The target is a DUF2158 domain-containing protein.

Target sequence: MMPFTHGDVVQLKSGGPLMTVTGIVGVDQHLADLKAIGFSDGDVSVEYFDNNKLERATFRSTSLEKYEE

The site combined target strand residues (L12, Y48 and R56 to F59), a helical patch (including D33, L34 and I37) and loops carrying S14, G38, F39 and R60. A 76-residue minibinder met it with its first two helices.

Starting binder: MSEIQRKVIEILKELREILDDEIQKGRLFHLWFEFQQYADEFLDIMKAGSPEADEMFEKLFEKLKALKEKVERELQ

This is the structural model for those sequences.
Amino acid sequence: MMPFTHGDVVQLKSGGPLMTVTGIVGVDQHLADLKAIGFSDGDVSVEYFDNNKLERATFRSTSLEKYEE
Amino acid sequence: MSEIQRKVIEILKELREILDDEIQKGRLFHLWFEFQQYADEFLDIMKAGSPEADEMFEKLFEKLKALKEKVERELQ
Repeated sequence: MMPFTHGDVVQLKSGGPLMTVTGIVGVDQHLADLKAIGFSDGDVSVEYFDNNKLERATFRSTSLEKYEE
Repeated sequence: MSEIQRKVIEILKELREILDDEIQKGRLFHLWFEFQQYADEFLDIMKAGSPEADEMFEKLFEKLKALKEKVERELQ
């Protein structure tokens, strides 16, 4: 099952900035290169702002929770 | 693949495993974010195909060694 989809707003279960899901490793082809350096299918790529810069990160899905207002 | 490129790949894989375990435990988030920046830098260097790529990989490797030392300190 895929608990996250593109556009979801998420955060780390332990806290941190709100982030937006932009892709899933193994589903989205633009993320395929990440597997060469140790990422796994199902890992969740996100984007967030840091000091007004758009940054990217990729996390295990089990580290994330969906943000609900 | 150059020797330095291979070294960078190996340390990235090593750090990914360690930091995945720590994130699952709710620890070392700031080091995970730093790691992700370096992983993105590696992929950017690969995609650009610059004649300076190996020099850029060497500098990245030094950053990754420093990150590994920070991670080891935190795991004490």

All structures and binding effects described here were predicted by computation, not measured. Residues belong to the binder unless marked as the target's.

## Mutant 1

K13N, R16E and F35I together left the ranking about level. On helix 1, N13 added a hydrogen bond to the backbone of target G38, while E16 lost arginine's salt bridge to target D43 but removed a positive charge near target R60. Gains and losses may have cancelled, and the start remained the current lead.

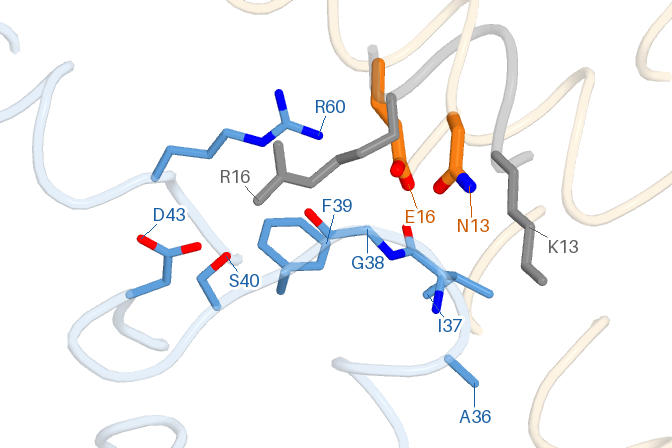
R16E and K13N near target I37, G38, D43 and R60, with old side chains gray, new ones orange and target residues blue. Here and below, any dashes link polar atoms that lie close in one sampled model; a bond that most other predictions lack is treated as absent in the text.

## Mutant 2

D20E made little difference to predicted affinity and was not kept. The longer acid on helix 1 still lay against target R60 and formed the salt bridge, suggesting that either length fits.

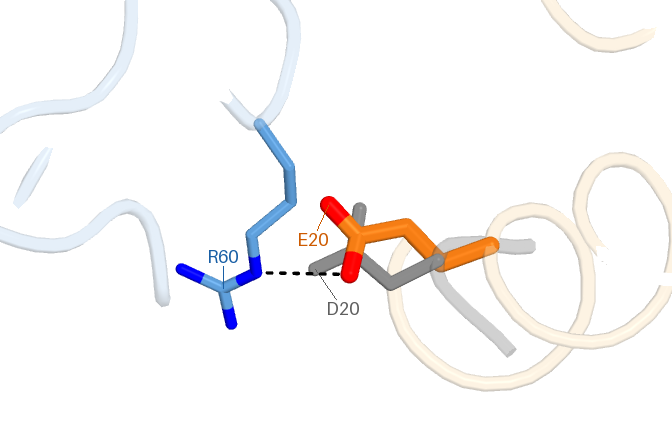
D20E beside target R60.

## Mutant 3

With F35M and Q37R, the design ranked about the same, so the current lead stood. On helix 2, F35 had only grazed target F39, and neither new side chain found a lasting partner.

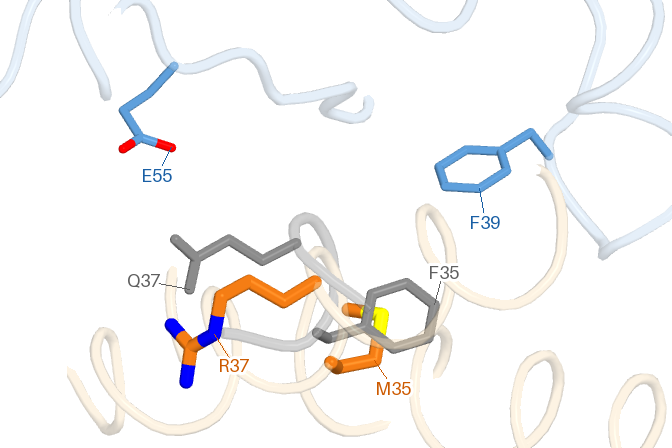
F35M and Q37R with target F39 and E55.

## Mutant 4

W32Y improved the modelled interface greatly and gave a new current lead. Tryptophan on helix 2 had rested against target F59; tyrosine lay along target A57, T58 and F59 and hydrogen-bonded to that strand's backbone at T58. A smaller ring tipped with a hydroxyl probably suits the strand by supplying packing and a polar contact together.

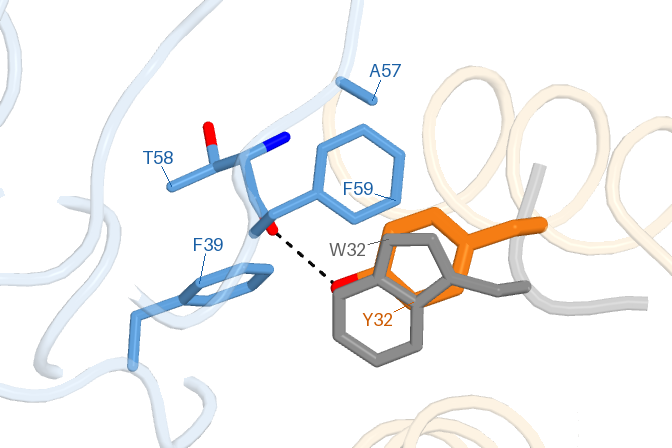
W32Y beside target A57, T58 and F59.

## Mutant 5

Predicted affinity was far lower with K13H, G26R and L43M. Positions 13 and 43 both lost contact with target I37, although R26, in a loop, gained a hydrogen bond to the backbone of target S14. Uncovering the hydrophobic isoleucine may have been costly, but no change was tested alone.

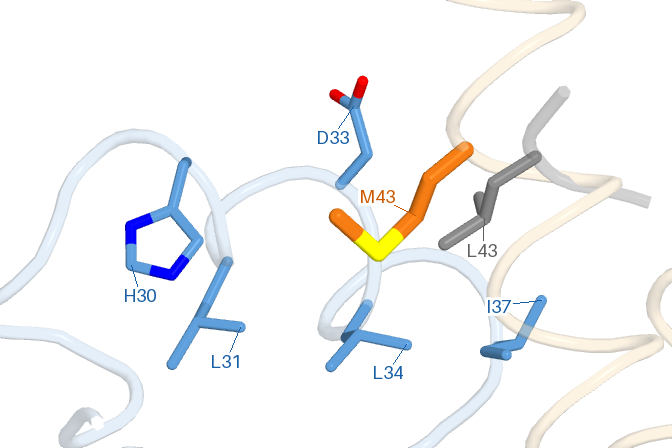
L43M near target D33, L34 and I37.

## Mutant 6

The combination of D20I, I23M and F35L ranked far lower. In the current lead, D20 paired with target R60, I23 sat against target L12 and F59, and F35 touched target F39. The mutant could not be placed reliably on the target, so no new contacts explain the drop.

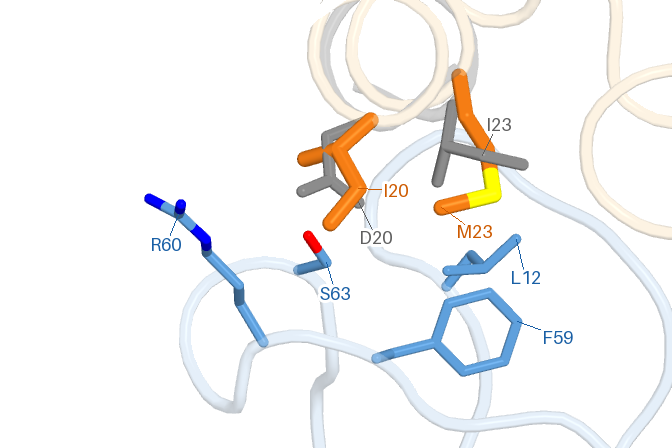
I23M and D20I with target L12, F59 and R60.

## Mutant 7

D20R with A39F made the modelled interface deteriorate sharply, and the binding geometry was again uncertain. Arginine could be repelled by target R60, and phenylalanine could crowd target I37, which A39 had just brushed. Either explanation is conjecture.

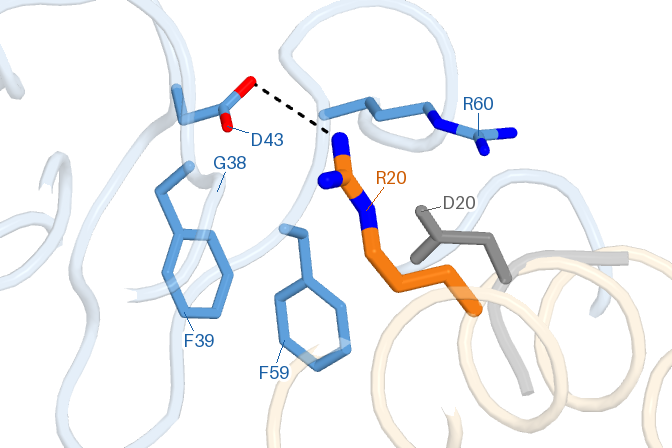
D20R near target D43 and R60.

## Mutant 8

K13W ranked lower than the current lead. Tryptophan preserved lysine's contacts with target I37 and G38 and even added a hydrogen bond to the target backbone. The contacts do not explain the loss, though a bulky ring may fit poorly here.

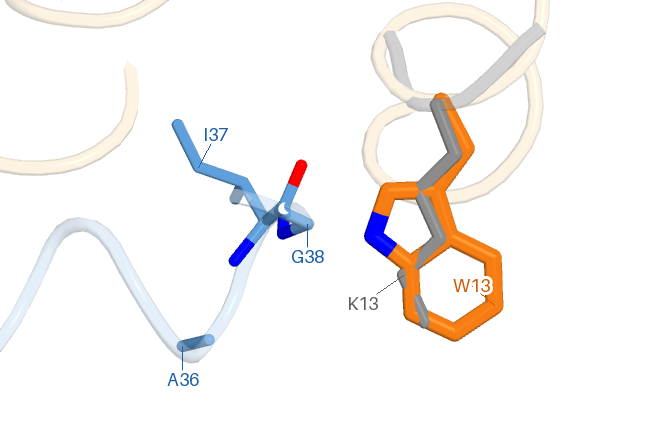
K13W beside target A36, I37 and G38.

## Mutant 9

Predicted affinity was higher with D21A and F33V, and both were carried forward. Position 21 had no stable target contact before or after. On helix 2, V33 kept only target Y48 and E55 from phenylalanine's broader footprint, but F29 now reached target M19 and F59, and Q37 hydrogen-bonded to target E55. The smaller residue may have let its neighbours settle, although D21A could also have contributed.

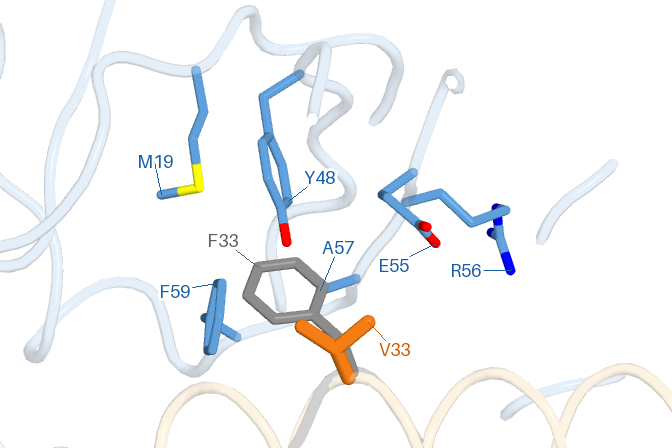
F33V among target Y48, E55, R56 and F59.

## Mutant 10

After Q24S and Q36F, the modelled interface deteriorated greatly. Position 24 stayed marginal. On helix 2, F36 packed against target L34, A57 and T58 but lacked glutamine's hydrogen bond to the target T58 backbone, and R16 lost its bonds to target D43 and T58. The ring plausibly disrupted these polar contacts.

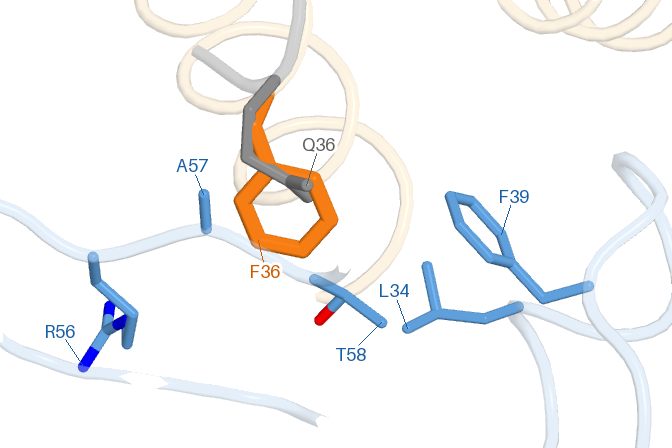
Q36F near target L34, A57 and T58.

## Mutant 11

K25E plus Q36E lowered predicted affinity. Position 25 still only skimmed target S14. E36 retained the backbone hydrogen bond but lost contact with target R56, while Y32 stopped packing against target A57 and T58. That hydrogen bond alone was apparently insufficient.

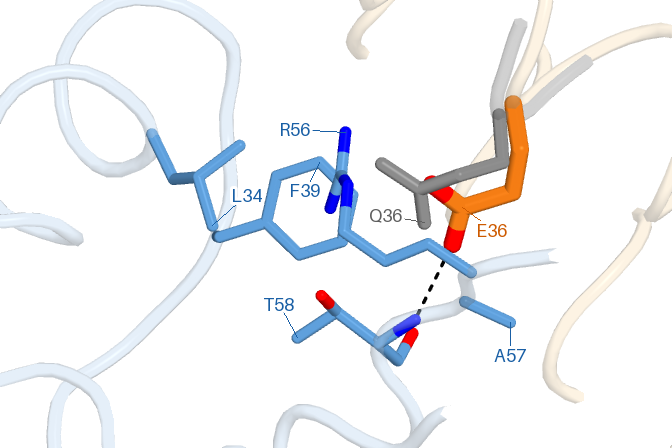
Q36E beside target R56, A57 and T58.

## Mutant 12

The mutant carrying I23F and F29Y ranked lower. F23 still met target L12 and F59, but its backbone no longer bonded to target S14. F29 had nestled among target L12, P17, M19, Y48 and F59, whereas Y29 held none of them. This largely hydrophobic patch may tolerate extra bulk or a hydroxyl poorly.

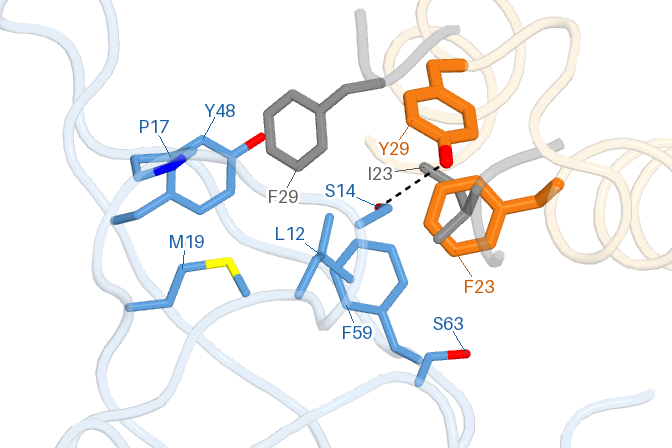
F29Y and I23F with target L12, S14, P17, Y48 and F59.

## Mutant 13

With R16L, Q36S and Q37N, the modelled interface improved, and this became the current lead. L16 traded arginine's bonds to target D43 and T58 for wider packing across target G38, F39 and R60. S36 kept the hydrogen bond to the target T58 backbone with a shorter side chain, while N37 lost the bond to target E55. A closer fit may have outweighed the lost polar contacts, but the credit cannot be divided.

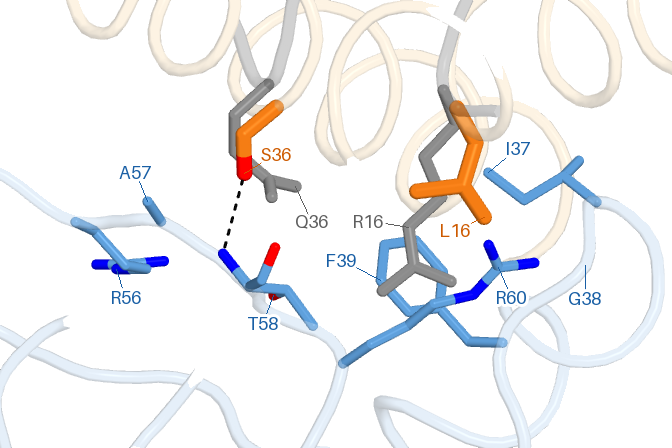
R16L and Q36S near target G38, F39, T58 and R60.

## Mutant 14

S36Y and F42Y gave lower predicted affinity. Y42 touched target D33 and I37, as phenylalanine had. Y36 reached more target residues than serine and hydrogen-bonded to target T58, though no longer to its backbone. As in mutant 10, an aromatic ring seemed ill suited to position 36.

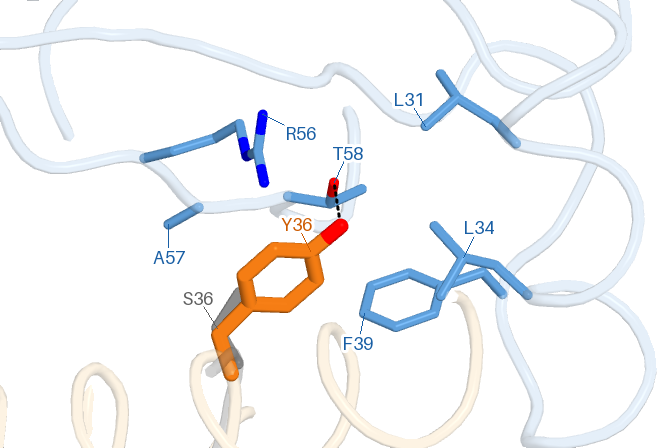
S36Y among target L34, F39, R56 and T58.

## Mutant 15

E17Q and M46K left the ranking essentially unchanged and were set aside. The salt bridges from positions 17 and 20 to target R60 both disappeared, and K46 scarcely reached target D33, where methionine had packed. These contacts appeared dispensable in this setting.

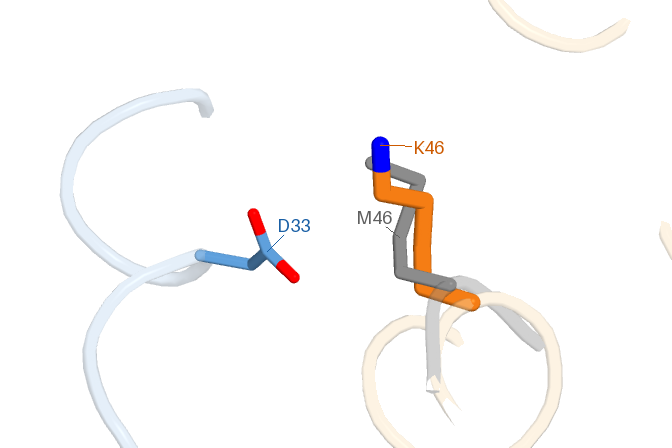
M46K beside target D33.

## Mutant 16

Predicted affinity held steady with K47A, E55K and M56K, and the current lead stayed. These binder positions, 47 on helix 2 and the others on helix 3, made no persistent target contact in either form.

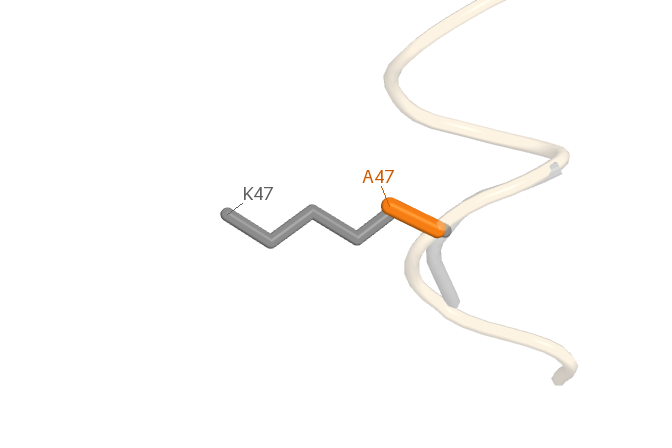
K47A, with no target residue close enough to draw.

## What the target wants

The best design was mutant 13, which carried R16L, D21A, W32Y, F33V, Q36S and Q37N. It ranked far higher than the start, with a confidently predicted interface.

Final sequence: MSEIQRKVIEILKELLEILDAEIQKGRLFHLYVEFSNYADEFLDIMKAGSPEADEMFEKLFEKLKALKEKVERELQ

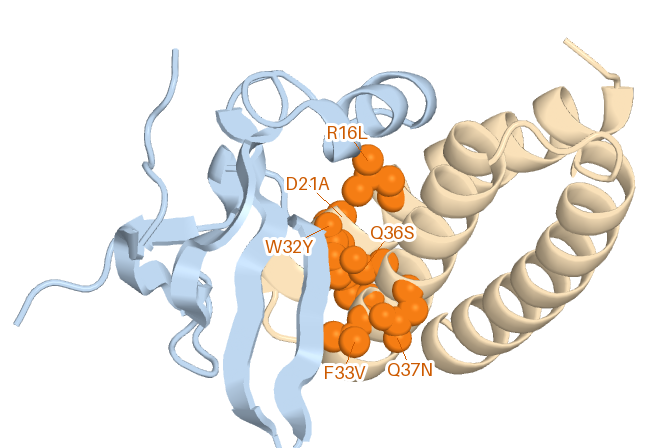
The final complex, with the target pale blue, the binder pale orange and side chains that differ from the start as orange spheres.

Along the target strand from A57 to F59, the predictions favor packing combined with hydrogen bonds to its backbone. Tyrosine at 32 has the clearest support, as the only change that helped when tested alone. A small polar residue at 36, valine at 33 and leucine at 16 also look suitable, though each arrived with other changes.

On either side, the models favor nonpolar packing: I23 and F29 against target L12 and F59, and I9, L12, F42 and L43 over the target helix bearing L34 and I37. An acid at 20, facing target R60, is the safer choice, although its salt bridge was sometimes lost without penalty.

The predictions disfavor tryptophan at 13. From combined changes, and so less certainly, they also argue against aromatics or glutamate at 36, isoleucine or arginine at 20, enlarging 23 and 29 together, and uncovering target I37.